# Side chains at a minibinder interface with ArfGAP with dual PH domains 2

The target is ArfGAP with dual PH domains 2, from Amniota.

Target sequence: MGDRERNKKRLLELLRAAGTGNARCADCGAADPDWASYKLGVFICLHCSGVHRNFPDISRVKSVRLDFWEDGLVEFMTHNGNLRAKAKYEARVPAFYYIPQASDCLVLKEQWIRAKYERQEFMADGKNISLTV

Starting minibinder: QSLEEIVEAAIEEGLEYLRDEESTYPRIVGFPPEDENGKPLRIVIIFVKENGRWVPDEVFVAYGEEFEEVPIERR

Predicted structure:
């Protein structure tokens, strides 16, 4: 079994791992995501992965099934994943803030995804955002 | 109660939610479902901050599962 096949198998096992949240898109909750951001450590659906491509300085995406994954990137995903990313990037989401669902349009998803990762507006330490006064 | 009146009330409620919001970035605001003619109506509004004031930018409504954007004039 070559490195390509082994690493694909490792990622598919991560998608199934209990207690990680990886079986649902990190951004919209769509079932069975098959894309990942190897900078943010999240597993995401096809449509949300398209949004991530709009800000490559923050997020870079690969297909779990179709792209080559080197060992270091698989190890990174192993130590991160959706539940850890949620704790980091969604620590303080205001109650009024609408979180898009899987069927919602990309306009709503883009606002949510950029707010979380590009602007980091919901992290536990929001000091940089508070300094905009 | 017309859709226009429901949306205007949601805008006012959204502005109240944002009263103490210090961020200058757009805000996606969700509202409790309304009942229009016995059907649930869900509203989501994107607000943007212009000249220090929050204003509605885009309004989305759903009578079912999918949101559709409703035209509004930004002035």
């Amino acid at each position: 079994m070559g490195d390509r096949e082994r690493n694909k198998k490792r990622l598919l096992e991560l998608l199934r791992a209990a207690g990680t949240g990886n079986a649902r898109c990190a951004d919209c909750g769509a079932a069975d995501p098959d894309w990942a951001s190897y900078k943010l450590g999240v597993f995401i659906c096809l449509h949300c992965s398209g949004v991530h491509r709009n800000f490559p300085d923050i997020s870079r995406v690969k297909s779990v099934r179709l792209d080559f994954w080197e060992d270091g990137l698989v190890e990174f995903m192993t130590h991160n994943g959706n539940l850890r990313a949620k704790a980091k990037y969604e620590a303080r989401v205001p109650a009024f803030y609408y979180i898009p669902q899987a069927s919602d349009c990309l306009v709503l998803k883009e606002q949510w995804i950029r707010a979380k990762y590009e602007r980091q507006e919901f992290m536990a330490d929001g000091k940089n955002i508070s300094l905009t006064v | 109660q017309s859709l226009e009146e429901i949306v205007e009330a949601a805008i006012e409620e959204g502005l109240e939610y944002l009263r103490d919001e210090e961020s200058t970035y757009p805000r996606i605001v969700g509202f409790p479902p309304e009942d229009e003619n016995g059907k649930p109506l869900r509203i989501v509004i994107i607000f943007v901050k212009e000249n220090g004031r929050w204003v509605p930018d885009e309004v989305f409504v759903a009578y079912g599962e999918e949101f559709e954007e409703v035209p509004i004039e930004r002035r």

All structures here were computed rather than measured, as was every judgment of whether an edit strengthened, weakened or maintained binding.

## The first strand and the loop before it

The first mutant carried I28→F in strand 1 of the binder, and the calculation strongly disfavored it. In the parent, the best design so far, I28 lay against target Y97, Y98, L108, Q111 and W112, while its backbone hydrogen-bonded to that of Y98. The mutant could not be placed reliably on the target. A rigid phenyl ring may be too bulky for so enclosed a site.

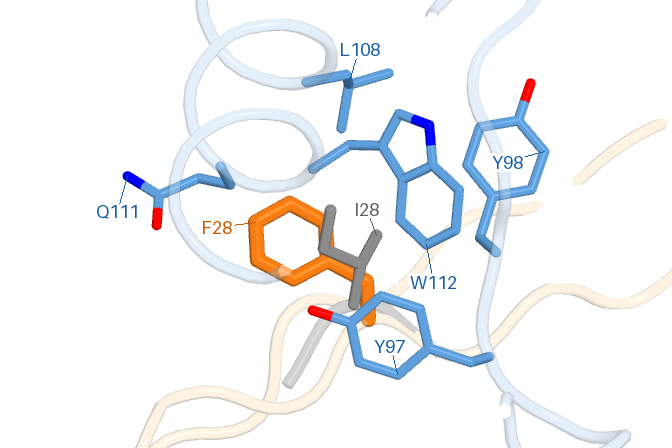
I28→F beside target Y97, Y98, L108, Q111 and W112, with the old side chain gray, the new one orange and target residues blue. Each close-up shows one of several predicted models, with close polar atoms joined by dashes; the discussion ignores those that don't recur across predictions.

Y25→P, in the preceding binder loop, made predicted binding much weaker. The tyrosine had rested on target R119 and E121, and with proline no dependable bound model emerged. Proline removes the aromatic surface and restricts the backbone, and either change could have been responsible.

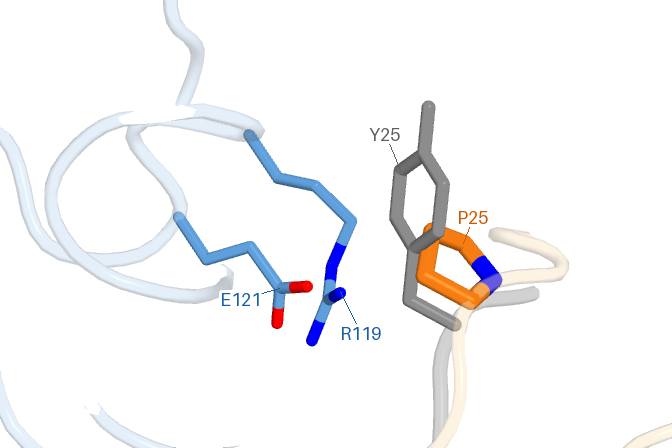
Y25→P with target R119 and E121.

A mutant combining E21→G, E22→S and Y25→F in that loop with F60→R in strand 4 was heavily disfavored by the calculation. The glutamates had only grazed the target, whereas F60 had covered target C105, V107 and L108. Putting a charge on that nonpolar patch is a plausible cause, but the mutant's placement was uncertain and no edit was isolated. The starting design remained the parent.

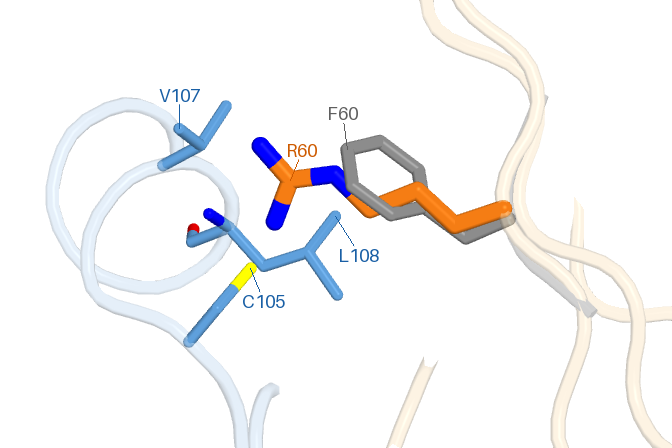
F60→R near target C105, V107 and L108, with the mutant superimposed on the parent's pose.

## The surface around target Y98 and D104

With F67→T in strand 5, predicted binding was stronger. The phenylalanine had lain against target Y98 and D104, and the threonine instead hydrogen-bonded to D104. A small hydroxyl-bearing side chain probably suits a carboxylate better than a nonpolar ring does. Binder R42 also settled against target Y98 and hydrogen-bonded to Q101, although binder I28 lost its packing on target L108 and binder G30 its backbone hydrogen bond to target F96. This mutant became the parent.

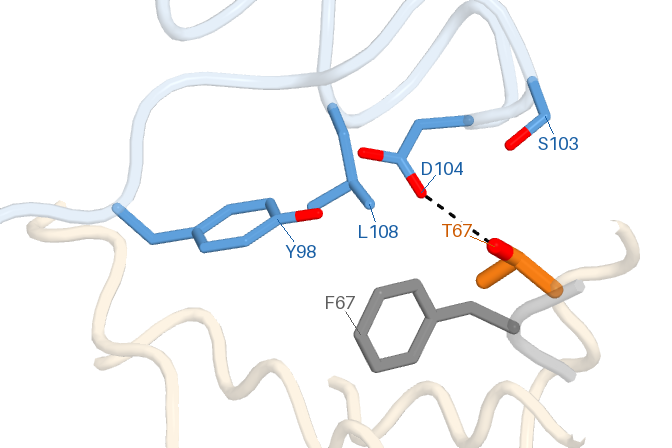
F67→T among target Y98, S103, D104 and L108.

The calculation strongly disfavored G30→N in strand 1. Glycine had only brushed target F96 and Y98. Asparagine pressed against Y98, while binder R42 lost its packing on that ring. A side chain here may crowd the tyrosine and its partners, which shows why a new contact need not be a gain.

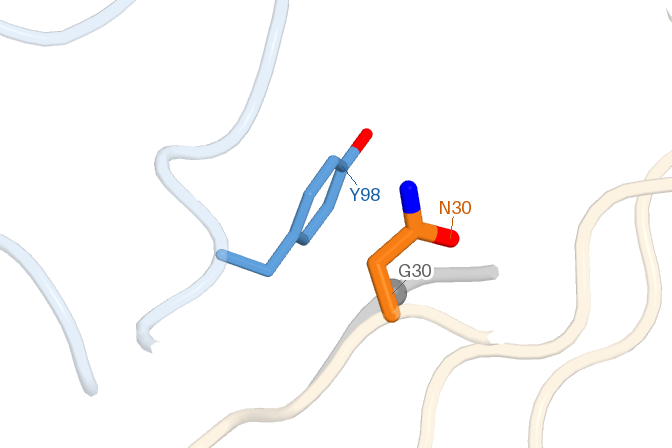
G30→N next to target Y98.

R42→S in strand 3 gave weaker predicted binding. The arginine had packed against target Y98, hydrogen-bonded to Y98 and Q101, and formed a salt bridge with D104. Serine kept no lasting contact, presumably because it lacks the reach and charge of arginine.

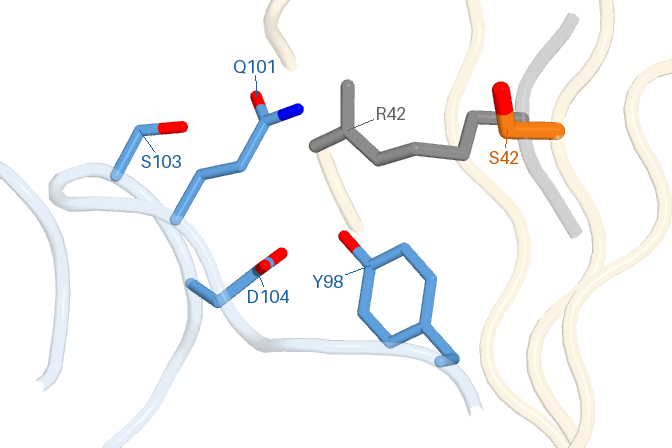
R42→S with target Y98, Q101, S103 and D104.

Predicted binding was far weaker when L18→F, G30→S, R42→G and E65→D were made together. In helix 1, F18 stayed on target F96, and the loop residue D65 made a backbone hydrogen bond to target S103. However, G42 gave up the arginine's interactions, S30 pressed on target Y98, and binder R27 lost its packing on target F96 and Y97. The changes at 30 and 42 echoed the preceding single edits, though their shares cannot be separated.

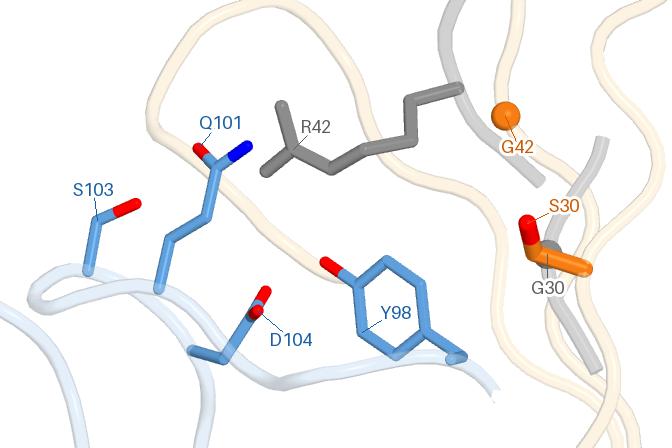
R42→G and G30→S near target Y98, Q101, S103 and D104.

## The site between target Y97 and Q111, and its surroundings

I28→Y was disfavored by the calculation. The tyrosine kept the backbone hydrogen bond to target Y98, stayed against Y97 and Q111, and reached L108, but it lost the isoleucine's packing on Y98 and W112. As with phenylalanine, an aromatic ring seemed a poor fit.

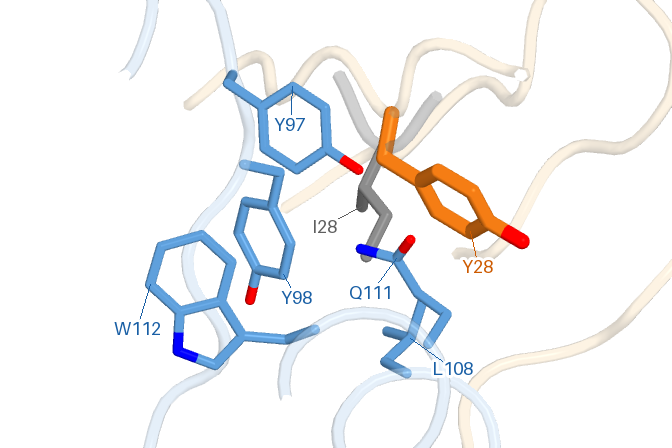
I28→Y among target Y97, Y98, L108, Q111 and W112.

I28→V was favored by the calculation and was carried forward. Valine retained the backbone hydrogen bond and the packing on target Y97, Y98 and Q111. It no longer reached W112, but binder I46 now met target Q111. Valine is β-branched like isoleucine, and so suits a strand, and having one carbon fewer may have let the surfaces settle together.

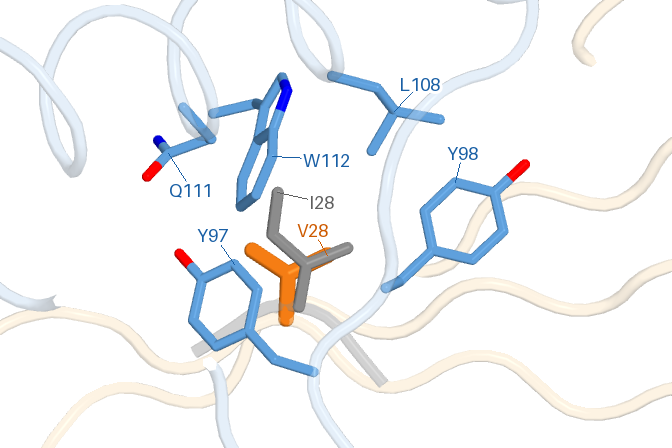
I28→V among target Y97, Y98, L108, Q111 and W112.

Pairing Y25→D with V44→Q in strand 3 weakened predicted binding greatly. D25 stayed against the same target residues, gaining a salt bridge to R119 but placing its negative charge near E121. Q44, like valine, lay against target Y98 and L108, now bringing a polar amide to a largely nonpolar surface. Charge repulsion, the cost of burying the amide, or both could account for the result.

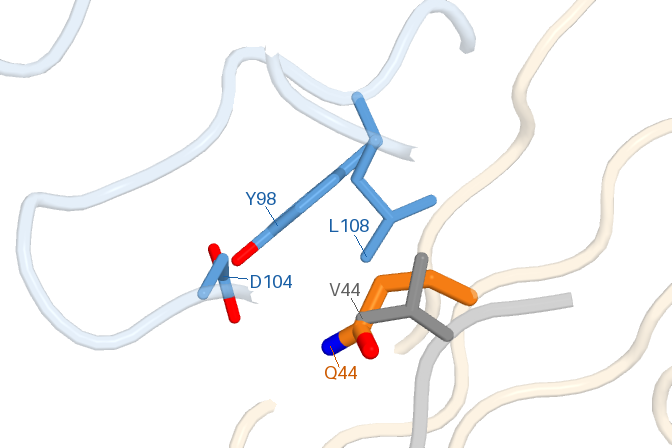
V44→Q with target Y98, D104 and L108.

The strand 1 pair R27→N and V28→M gave weaker predicted binding. N27 still touched target F96 but lost the arginine's packing on Y97 and its salt bridge to E121. M28 kept valine's contacts and extended to target P100, L108 and W112. That wider reach did not rescue the pair, consistent with a preference for a compact residue at 28, although the edit at 27 may also have contributed.

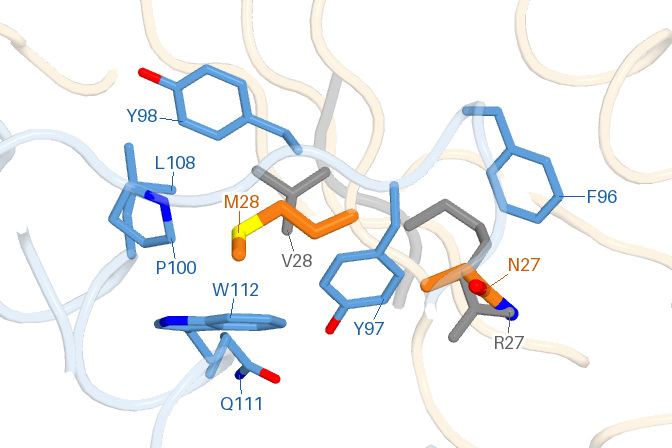
V28→M and R27→N with target F96, Y97, Y98, P100, L108, Q111 and W112.

A62→V in strand 4 left predicted binding essentially unchanged. Alanine had made no persistent contact, and valine just reached target Y98 and D104. Binder G30 regained its backbone hydrogen bond to target F96, while binder R42 lost its hydrogen bonds to target Y98 and Q101, and binder R27 its packing on target Y97. These shifts may have canceled out. The parent was retained.

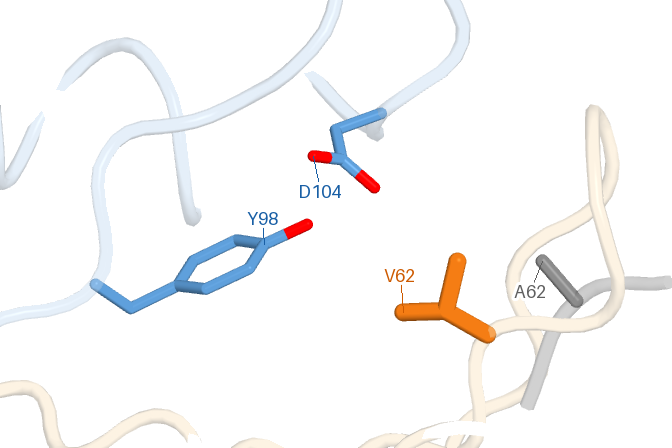
A62→V near target Y98 and D104.

## Around target F96 and across the binder's sheet

The calculation disfavored the combination of Y17→A, Y25→F, G30→S and E68→F. In helix 1, Y17 had packed on target F96, which alanine scarcely reached. F25 kept the contacts with target R119 and E121, S30 again leaned on target Y98, and position 68 in strand 5 stayed clear of the target. Less cover on F96 and crowding at 30 are both reasonable explanations.

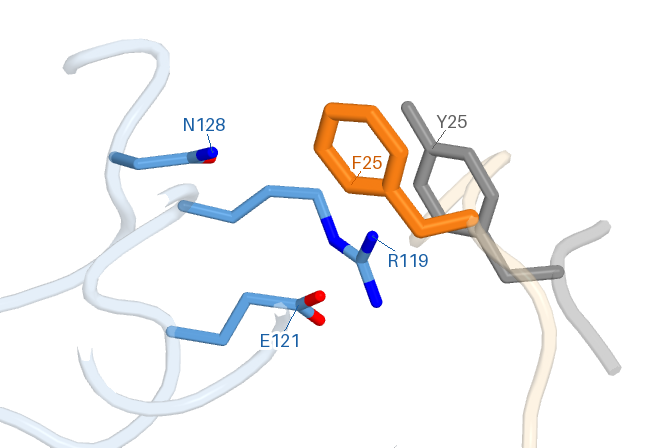
Y25→F with target R119, E121 and N128.

A mutant with L18→M, R27→Y, R42→M and F60→I had much weaker predicted binding. These edits altered the binder's packing on target F96 and on C105, V107 and L108, and removed the arginines that paired with target E121 and D104. No trustworthy bound arrangement was obtained, so the damage cannot be traced to one position.

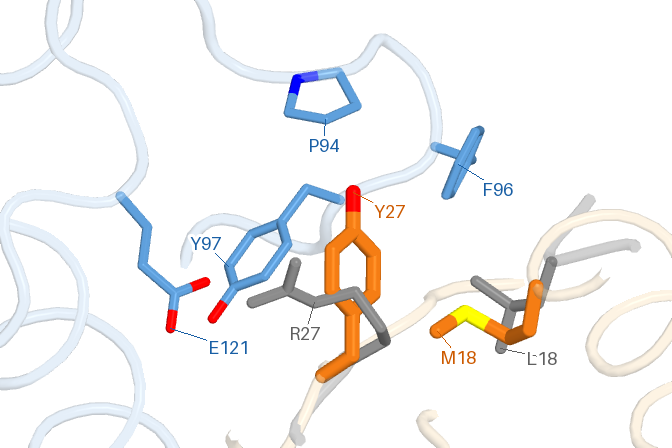
R27→Y and L18→M near target P94, F96, Y97 and E121.

Together, Y17→I, E58→R, E68→R and E73→L gave stronger predicted binding, and this mutant became the parent. Isoleucine took over the tyrosine's packing on target F96. In strand 4, R58 lay against target V107, which glutamate had only skimmed, perhaps helped by arginine's longer aliphatic stem. R68 and the loop residue L73 made no steady contact, and binder R27 lost its packing on target Y97. Replacing the glutamates also made the binder less negative, but no single change can be credited.

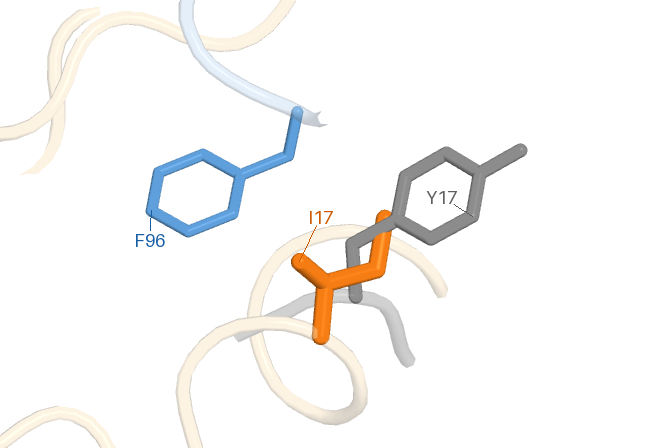
Y17→I beside target F96.

E21→N with R27→M made no appreciable difference to predicted binding, and the parent was kept. Position 21 still only grazed target F96. Methionine at 27 packed on target F96 and Y97, giving up both the salt bridge to E121 and the like-charge approach to R119. The salt bridge therefore seemed dispensable here, perhaps because packing and relief of repulsion made up for it.

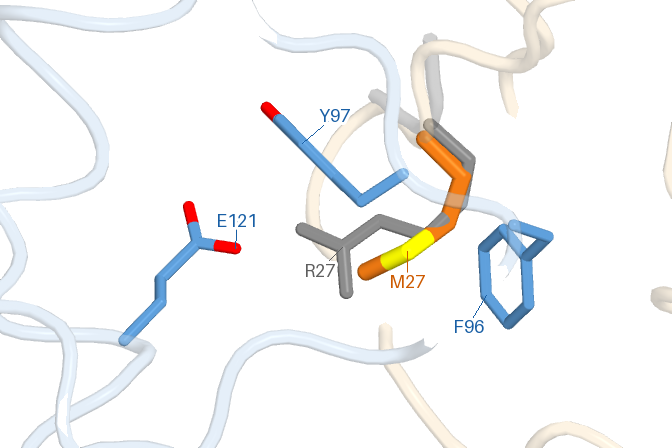
R27→M with target F96, Y97 and E121.

E21→N with A62→V was favored by the calculation, and both edits were carried forward. N21 remained at the fringe of target F96, and V62 lightly touched target Y98 and D104. The backbone hydrogen bond from binder G30 to target F96 returned, while binder R42 lost its hydrogen bonds to target Y98 and Q101 and its salt bridge to D104. Each edit had appeared earlier in a neutral mutant, and the contacts do not clearly explain why this pairing did better.

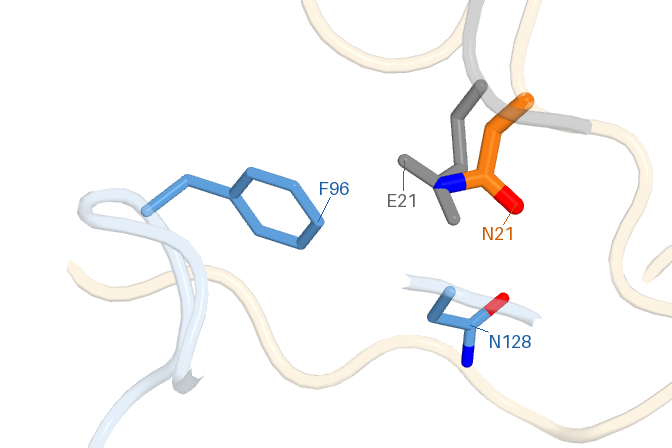
E21→N near target F96 and N128.

## The sheet against target V107 and L108

The set I17→A, G30→R, F60→W and E65→G was strongly disfavored by the calculation. W60 covered target C105, V107 and L108 as phenylalanine had, and R30 kept its backbone bond to target F96 while adding packing on F96 and Y98 and a hydrogen bond to the A95 backbone. Yet binder positions 17, 18 and 27 all lost their packing on F96, binder V44 lost target L108, and G65 lacked the backbone hydrogen bond to target S103. Losses this widespread suggest that the binder had shifted, though the edit responsible is unknown.

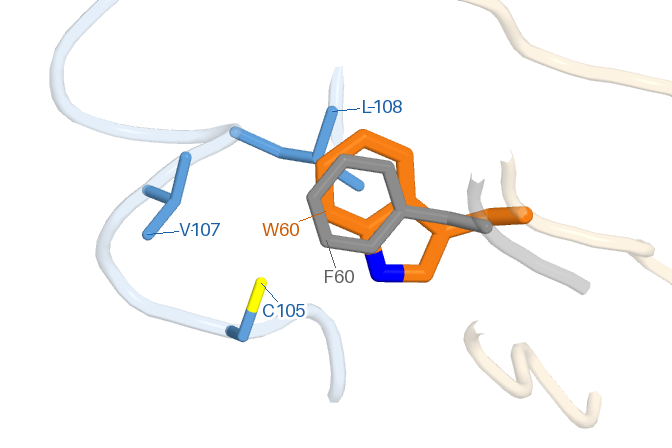
F60→W against target C105, V107 and L108.

I46→A in strand 3 weakened predicted binding. Isoleucine had packed against target L108 and Q111. Alanine held on to neither, and neighboring binder V44 also lost contact with L108. The shorter side chain probably left a gap in the nonpolar face of the sheet.

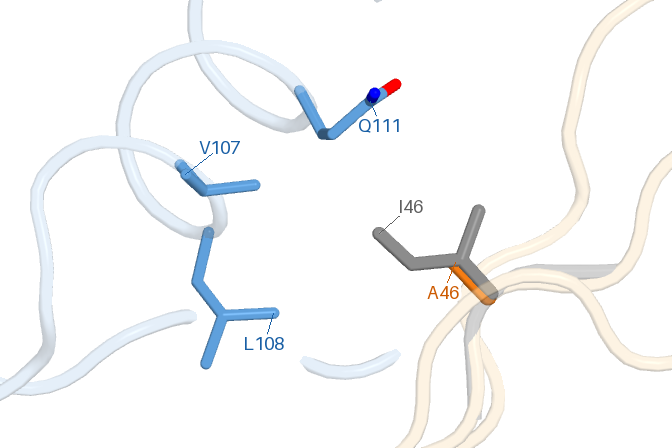
I46→A with target V107, L108 and Q111.

## What the target asks of a binder

The best design overall was the parent formed by adding E21→N and A62→V, which also carried F67→T, I28→V, Y17→I, E58→R, E68→R and E73→L. Its interface was modelled with confidence, and its predicted binding was far stronger than that of the starting design.

Final sequence: QSLEEIVEAAIEEGLEILRDNESTYPRVVGFPPEDENGKPLRIVIIFVKENGRWVPDRVFVVYGEETREVPILRR

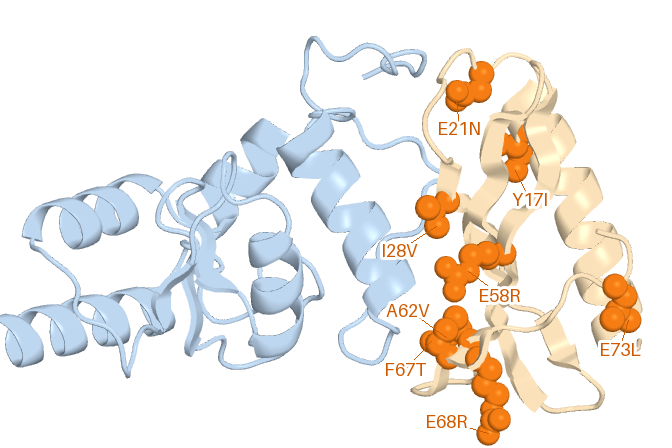
The final complex, with the target pale blue, the binder pale orange and side chains that differ from the start as orange spheres.

The predictions favor a binder whose first strand pairs with the target backbone, through position 28 to target Y98 and position 30 to target F96. Position 28 did best with a compact, β-branched residue, valine above isoleucine. Position 30 did best as glycine, since every mutant with a side chain there was disfavored.

Around that strand, the predictions favor nonpolar packing. Binder I17, L18 and V29 covered target F96, while binder V44, I46 and F60 gathered on target L108, with F60 also covering C105 and V107 and R58 lying against V107. Of these positions, only 46 was edited alone, and it preferred isoleucine to alanine.

At the polar rim, the predictions favor threonine over phenylalanine at binder position 67, facing target D104, and retention of binder Y25 against target R119 and E121. Salt bridges were less decisive. Binder R27 could be replaced in one neutral mutant, and although R42 was preferred to serine, its polar contacts were absent from the best design.

The calculations argue against aromatic rings at binder position 28, added bulk at 30, proline at 25 and truncation at 46. With less certainty, because the edits came in groups, they also argue against alanine at 17 and polar or charged residues at 44 and 60.